# Reading a Strand, a Loop and a Helix: A Minibinder on an IPT/TIG Domain

## The starting design and its seat

The target was an IPT/TIG domain-containing protein from Amycolatopsis, a family named for its immunoglobulin-like fold. The binder was a 63-residue minibinder. Every structure and binding effect described here was computed; nothing was measured.

Target sequence: MRKPLSAALTTVAVLGLPACAAPAPPPPAPPVPPAPPPPAVERPVRVTVSGAGAVFRVRGEVFGDTGPIDMPPAGTDSAAFSTPKSPDQLVLRVEVWPGPDGTGDCAITVADQPVVQARAAPDSPTALCDLHGA

Starting binder sequence: SREVPINEPVPDAFGPNAIVLKATYLDDGRALVDYLPDGEPKVVEMQESLFERLLKRAREAAQ

The two are predicted to dock like this:
Amino acid sequence: MRKPLSAALTTVAVLGLPACAAPAPPPPAPPVPPAPPPPAVERPVRVTVSGAGAVFRVRGEVFGDTGPIDMPPAGTDSAAFSTPKSPDQLVLRVEVWPGPDGTGDCAITVADQPVVQARAAPDSPTALCDLHGA
Amino acid sequence: SREVPINEPVPDAFGPNAIVLKATYLDDGRALVDYLPDGEPKVVEMQESLFERLLKRAREAAQ
Repeated sequence: MRKPLSAALTTVAVLGLPACAAPAPPPPAPPVPPAPPPPAVERPVRVTVSGAGAVFRVRGEVFGDTGPIDMPPAGTDSAAFSTPKSPDQLVLRVEVWPGPDGTGDCAITVADQPVVQARAAPDSPTALCDLHGA
Repeated sequence: SREVPINEPVPDAFGPNAIVLKATYLDDGRALVDYLPDGEPKVVEMQESLFERLLKRAREAAQ
């Protein structure tokens, strides 16, 4: 291969010529499709409520808003789900209004660790388990 | 266990636009609820009495 011929000769060159050194560099190789993301780590979450004759309400996450639910005769209730969210990203609120004997309790566990627990008391008449303001 | 097809919206309790696909009632009084929020199907476990109350409320609200 030689340059002399270049174009030049033409001189040619200059004007019309493909300024051979001017061709844009080839476009970058097409982007490799992104790899599929790795599976998210799932954490089990459990909500528990208790209190004979109490009323409870769950909001957030899987539960948009249950509204008030009467405690079943067993005096306790629960639900469980899995989430890829960490405990500081989980939005969940559980409220328990105690029944006639004044008892009402809630708990939220994440990965088998209790992250919030509450109990109704005379100076705090609703048990409130709140993660991040649901 | 007993599987019951549901295929009904339960938007308040399972999030907006959620459809409950089926419930599987276990022998110990729990239910596994298969639902479709806005993507992949998901499962939540709860006491069957809780699920039935939530479903009843959704049905009444739809009237």

The starting design met the target with three elements. In its N-terminal loop, the backbones of Asp12 and Ala13 hydrogen-bonded to the backbones of target Asp65 and Gly64. On its strands, Tyr35 and Val44 packed against target Val62, Met46 covered target Ala79, and Glu45 formed a salt bridge with target Arg46 while pairing backbone to backbone with target Ala80. On its helix, Leu50 and Leu54 lay against target Ile69 and Thr66, and the side chains of Arg53 and Arg57 hydrogen-bonded to the target backbone at Asp70, Thr66 and Pro68.

This design was the first baseline. An altered design replaced it only if its predicted binding was better.

## The N-terminal loop and the strand edge

D12K and E45I, introduced together and set against the baseline: predicted worse. The baseline stayed. Binder Lys12 kept the backbone bond to target Asp65 and added one to Gly64, so the loop lost nothing visible. Ile45 kept its backbone bond to target Ala80 but lost the salt bridge to Arg46, probably because it has no charge to offer.

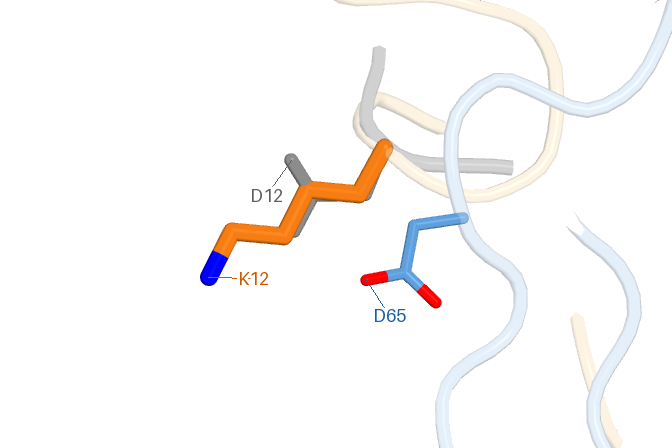
Close-up of D12K near target Asp65, with the old side chain in gray, the new one in orange and the target's residues in blue. Here and below, any dashes link polar atoms that lie close in one sampled model; some don't hold up in repeat predictions, and the text doesn't count them.

Against the target, the variant with G15Q and P37L was predicted to perform better than the baseline, and both substitutions were carried forward. Binder Gly15 had only grazed target Val62 and Gly64. The side chain of Gln15 hydrogen-bonded to the target backbone at Glu61 and Phe63, its backbone bonded to that of Val62, and it packed on Phe63. Phe14 also came to rest on Val62. Position 37 had no steady contact before or after, so the gain probably came from Gln15's polar side chain, though the pair was never separated.

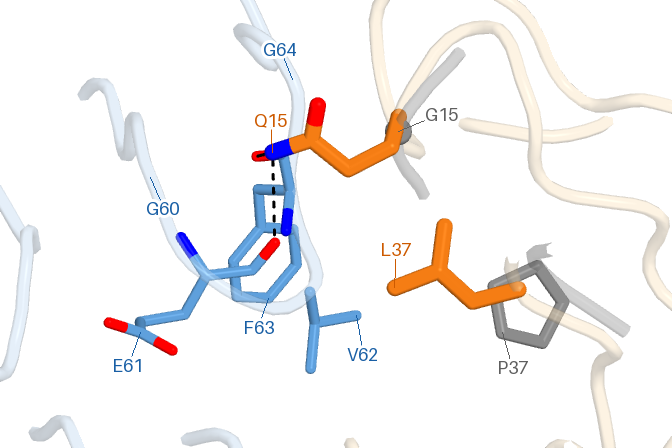
Close-up of G15Q and P37L, with target residues Gly60, Glu61, Val62, Phe63 and Gly64.

## The loop and the helix end

With D12E and R57F in place, the design's affinity probably sank far below the baseline, which was kept. In the baseline, the side chain of binder Arg57 hydrogen-bonded to the target backbone at Thr66 and Pro68. The altered complex was not predicted clearly enough to read new contacts. Phenylalanine's nonpolar ring could not replace those hydrogen bonds, a likely part of the loss, but D12E may have shared in it.

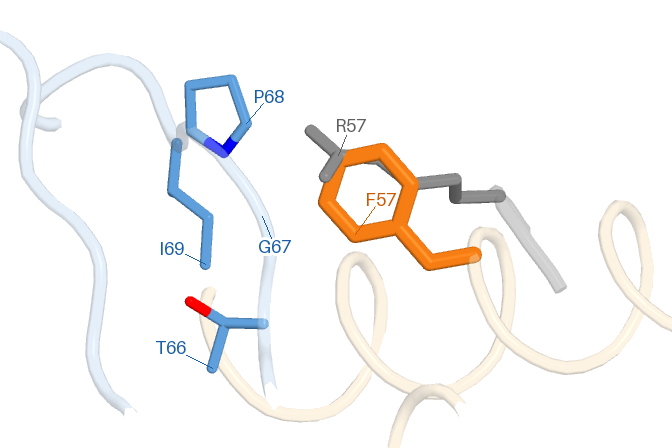
Close-up of R57F, with target residues Thr66, Gly67, Pro68 and Ile69.

Introducing A13P and R57S gave a large predicted decline in binding, and the baseline was retained. Binder Ala13 had held target Gly64 through its backbone, and Arg57 had held Thr66 and Pro68. Again the model settled on no trustworthy arrangement. Serine is polar but much shorter than arginine, so it may have failed to reach; the contribution of Pro13 could not be told apart.

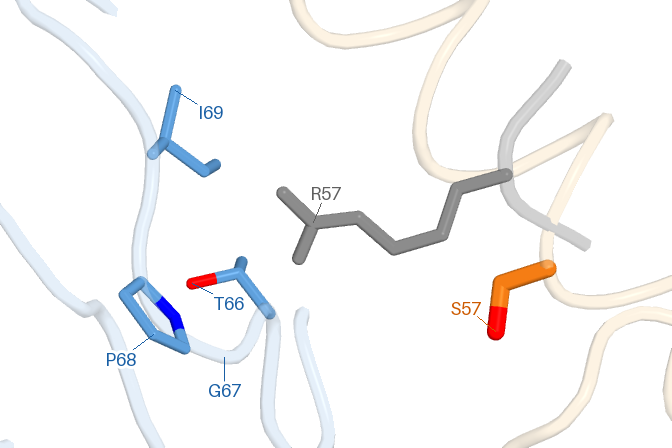
Close-up of R57S, with target residues Thr66, Gly67, Pro68 and Ile69.

## The salt bridge on strand 4

E45N and R57M, taken together against the baseline: predicted far worse, and neither was kept. Binder Asn45 still paired with target Ala80 and packed on it, but the salt bridge to Arg46 was gone. Met57 only brushed Thr66, where Arg57 had hydrogen-bonded. A new hydrogen bond from binder Arg30 to target Ser78 did not make up the difference. Both new side chains were uncharged, which probably cost the design at each site.

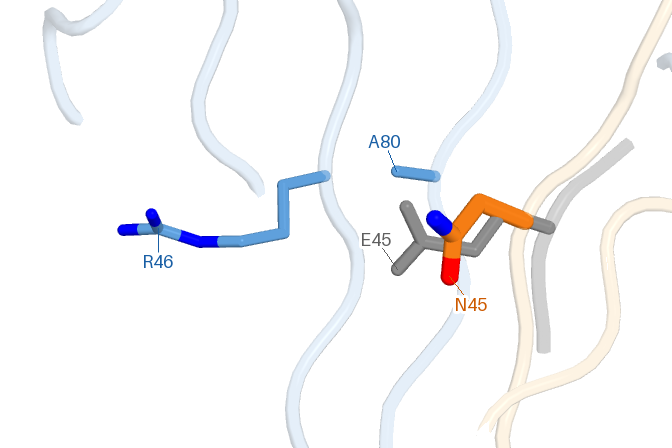
Close-up of E45N, with target residues Arg46 and Ala80.

Against the target, the variant with E45D and R53Q was predicted to perform far worse than the baseline, which stood. Binder Gln53 reproduced Arg53's contacts, packing on target Ile69 and hydrogen-bonding to the backbone of Asp70. Asp45 kept its backbone bond to Ala80 but lost the salt bridge and the packing there. Aspartate has glutamate's charge on a shorter side chain, so reach may have been the problem. Val44 also lost Val62, and Leu50 lost Asp77.

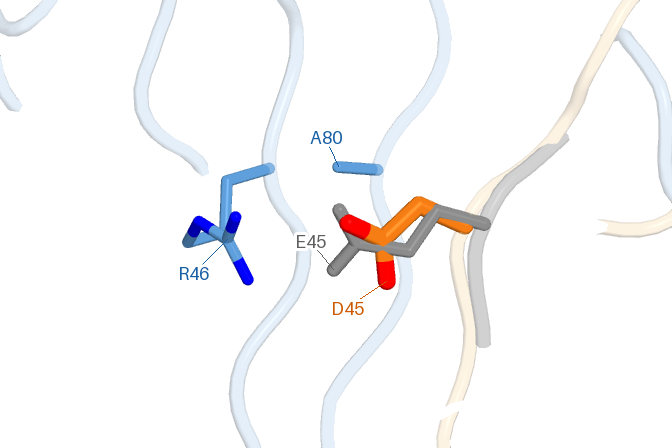
Close-up of E45D, with target residues Arg46 and Ala80.

With E45D and Q47M combined, the design's affinity probably sank below the baseline, and the baseline remained. Binder Met47 still packed on target Asp77 and gained a backbone bond to Ser78. Asp45 kept both its contacts with Ala80 but again had no salt bridge to Arg46, in keeping with a side chain that was too short. In the loop, a backbone bond from Ala13 to Gly64 gave way to one from Asp12 to Thr66.

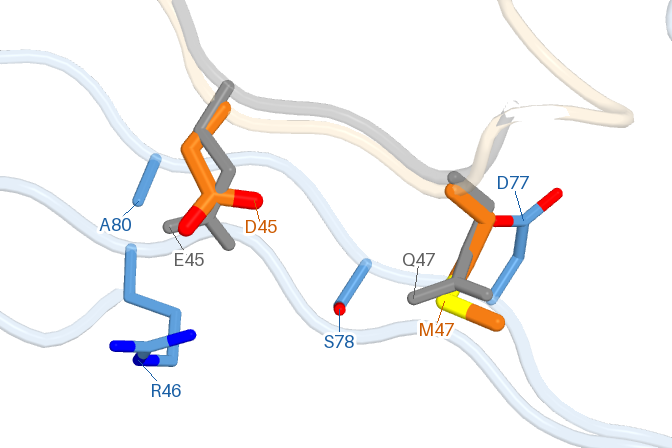
Close-up of E45D and Q47M, with target residues Arg46, Asp77, Ser78 and Ala80.

Introducing F14M and E45S gave a large predicted decline in binding, so neither was adopted. Binder Phe14 had packed on target Val62; Met14 made only light contact with Val62 and Phe63. Ser45 kept the backbone bond to Ala80 but, being small and uncharged, presumably could not sustain the salt bridge. Backbone bonds from Ala13 to Gly64 and from Gln15 to Val62 also vanished, so the damage cannot be pinned on one substitution.

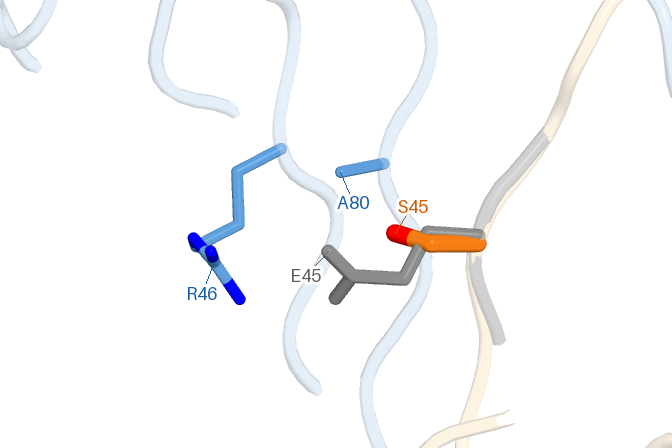
Close-up of E45S, with target residues Arg46 and Ala80.

## The loop and the helix face

A13W and L54K, compared as a pair with the baseline: predicted far worse, with the baseline unchanged. Binder Leu54 had packed on target Thr66 and Ile69, while Ala13 had bonded through its backbone to Gly64. No reliable placement emerged for the new side chains. Lysine's charge probably suited the nonpolar surface of Ile69 poorly, though the bulky Trp13 may have done as much harm.

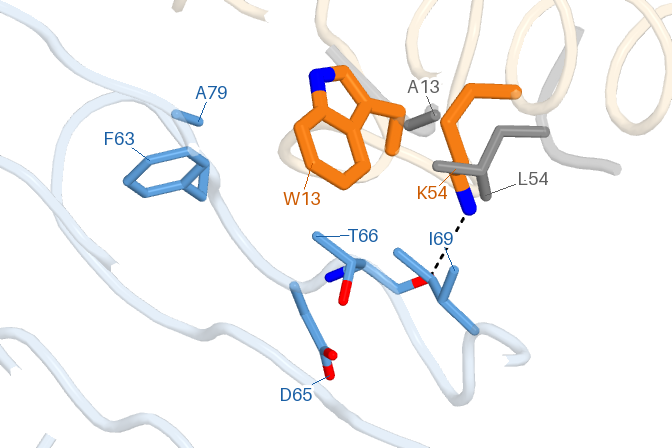
Close-up of A13W and L54K, with target residues Phe63, Asp65, Thr66, Ile69 and Ala79.

Against the target, the variant with Q15G and Q47D was predicted to perform far worse than the baseline, which was kept. Q15G removed the binder side chain that had hydrogen-bonded to the target backbone at Glu61 and Phe63, and glycine has nothing to put in its place. That probably contributed. Gln47 had packed on target Asp77, and its replacement was altered at the same time. The prediction was too uncertain to show what either new residue did.

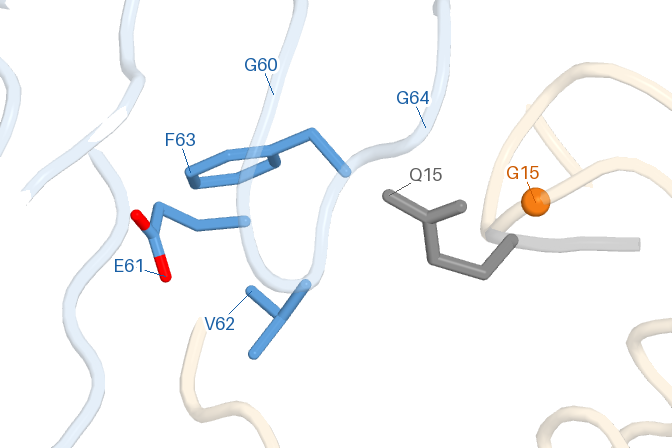
Close-up of Q15G, with target residues Gly60, Glu61, Val62, Phe63 and Gly64.

With A13V and L50R present, the design's affinity probably sank far below the baseline, and both were dropped. Binder Leu50 had packed on target Phe56 and Asp77. The charged arginine was probably a poor partner for the aromatic Phe56, but the modelled complex was too unsettled to confirm this, and Val13 could not be cleared of blame.

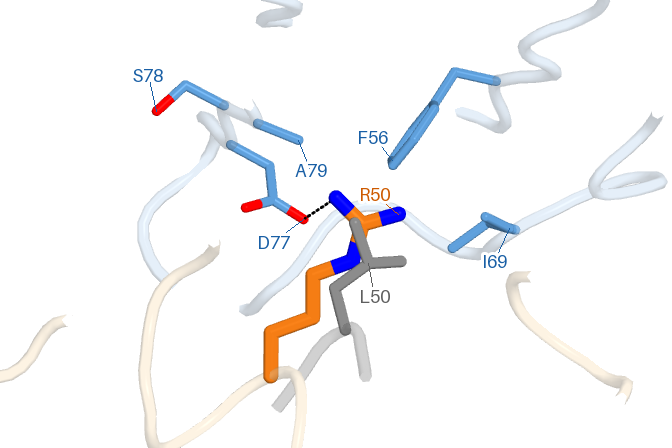
Close-up of L50R, with target residues Phe56, Ile69, Asp77, Ser78 and Ala79.

## Loop residues 12 to 14 and strand 4

Introducing A13D and F14L gave a large predicted decline in binding, and the baseline held. Binder Asp13 found no steady partner, and Leu14 moved from target Val62 to Gly64. Asp12 and Arg57 gained packing on Gly64 and Gly67, but backbone bonds from Asp12 to Asp65 and from Gln15 to Val62 were lost. Another negative charge near target Asp65 may have been unwelcome, though F14L was not tested apart.

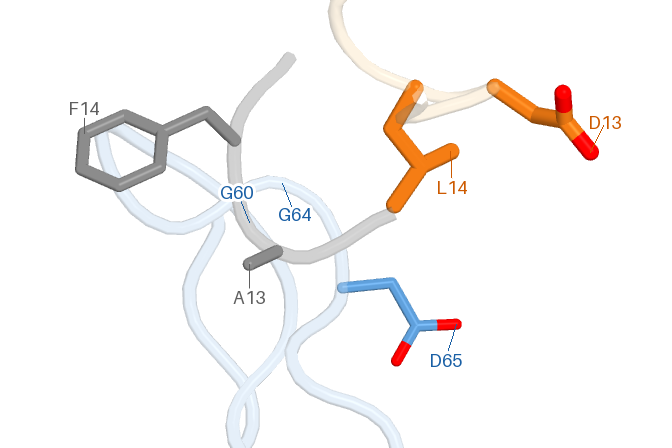
Close-up of F14L and A13D, with the old binder laid onto the new pose and target residues Gly60, Gly64 and Asp65.

D12R and E45W, joined in one design and set against the baseline: predicted far worse, so the baseline was unchanged. Binder Arg12 only skimmed target Asp65, Thr66 and Gly67, and Ala13 lost its backbone bond to Gly64. Trp45 kept the backbone bond to Ala80 but, large and uncharged, could not form the salt bridge to Arg46, a probable source of loss.

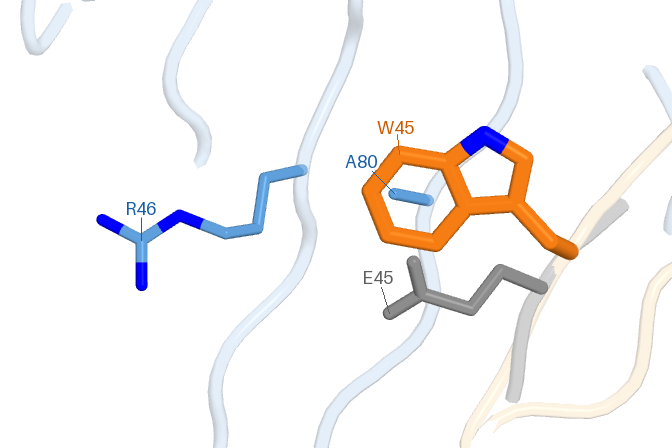
Close-up of E45W, with target residues Arg46 and Ala80.

Against the target, the variant with D12S and E45Q was predicted to perform worse than the baseline, which was retained. Binder Gln45 kept the backbone bond and the packing on target Ala80, losing only the salt bridge to Arg46. Glutamine is close to glutamate in size but uncharged, so the missing charge probably mattered. Ser12 touched Asp65, Thr66 and Gly67 only lightly, and Ala13 again lost Gly64.

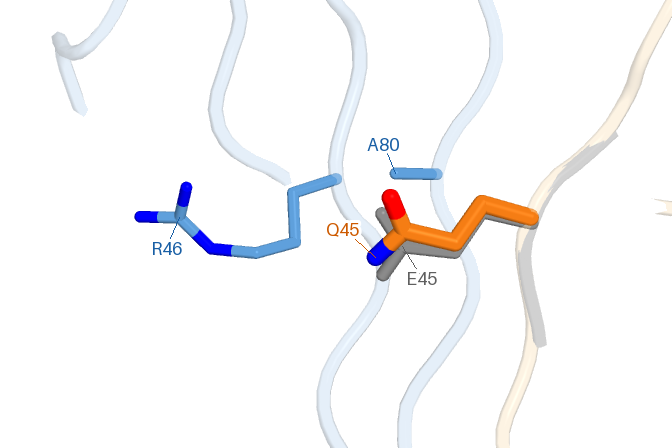
Close-up of E45Q, with target residues Arg46 and Ala80.

With E8S and D12N, the design's affinity probably rose above the baseline, and both substitutions were carried forward. The contacts do not explain this. Binder position 8 had no steady contact before or after, Asn12 merely grazed target Asp65 and Thr66, and the contacts from Ala13 to Gly64 and Gln47 to Asp77 disappeared. Removing two negative charges from the binder may have eased repulsion from acidic target residues such as Asp65.

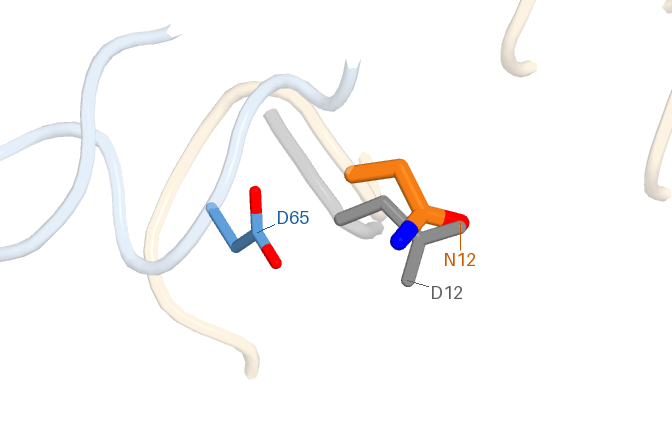
Close-up of D12N, with target residue Asp65.

Introducing N12S and Y35R gave a predicted improvement in binding, and the pair entered the baseline. Binder Ser12 made the same light contacts as Asn12. Tyr35 had packed on target Val62, whereas Arg35 had no steady contact. Instead, Lys42 packed on Val62 and its side chain hydrogen-bonded to the backbone of Ser82. Losing the bulky tyrosine may have made room for it. Phe14 left Val62 and Val44 left Phe81, so the gain came despite some lost packing.

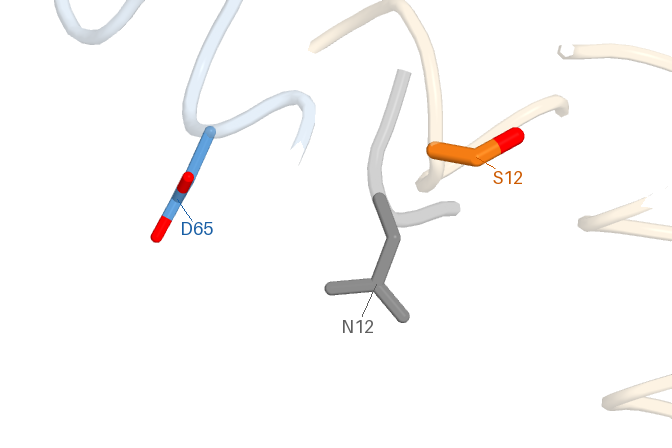
Close-up of N12S, with target residue Asp65.

## The finished interface

This last design was the overall best, predicted to bind far better than the starting design. It carried E8S, D12S, G15Q, Y35R and P37L.

Final binder sequence: SREVPINSPVPSAFQPNAIVLKATYLDDGRALVDRLLDGEPKVVEMQESLFERLLKRAREAAQ

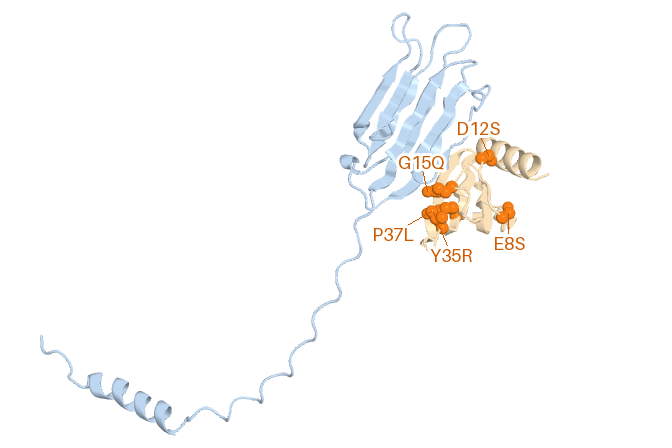
The whole final complex, with the target in pale blue, the binder in pale orange and the side chains that differ from the start as orange spheres.

## What this target wants from a binder

The predictions favored glutamate at position 45, facing target Arg46. All seven designs that replaced it lost the salt bridge and ranked lower, including those with aspartate or glutamine, so both charge and length seemed to matter. Each carried a second substitution, however, which leaves some doubt.

They also favored a long, polar side chain at position 15, able to reach the target backbone near Glu61, and arginine at position 57, reaching Thr66 and Pro68. On the helix, nonpolar leucines at 50 and 54 suited the surface around Ile69; the charged replacements fared badly, though always alongside a change at Ala13. That alanine is best left alone, since all four replacements accompanied large losses, even though its backbone bond to Gly64 proved dispensable. Position 53 looked more tolerant, as glutamine kept arginine's contacts.

At position 12, a small uncharged residue appeared in both later gains, while Tyr35 could be given up once Lys42 covered Val62. The main things to avoid were losing the charge partner of Arg46, shortening or neutralizing Arg57, and placing charge on the helix's nonpolar face.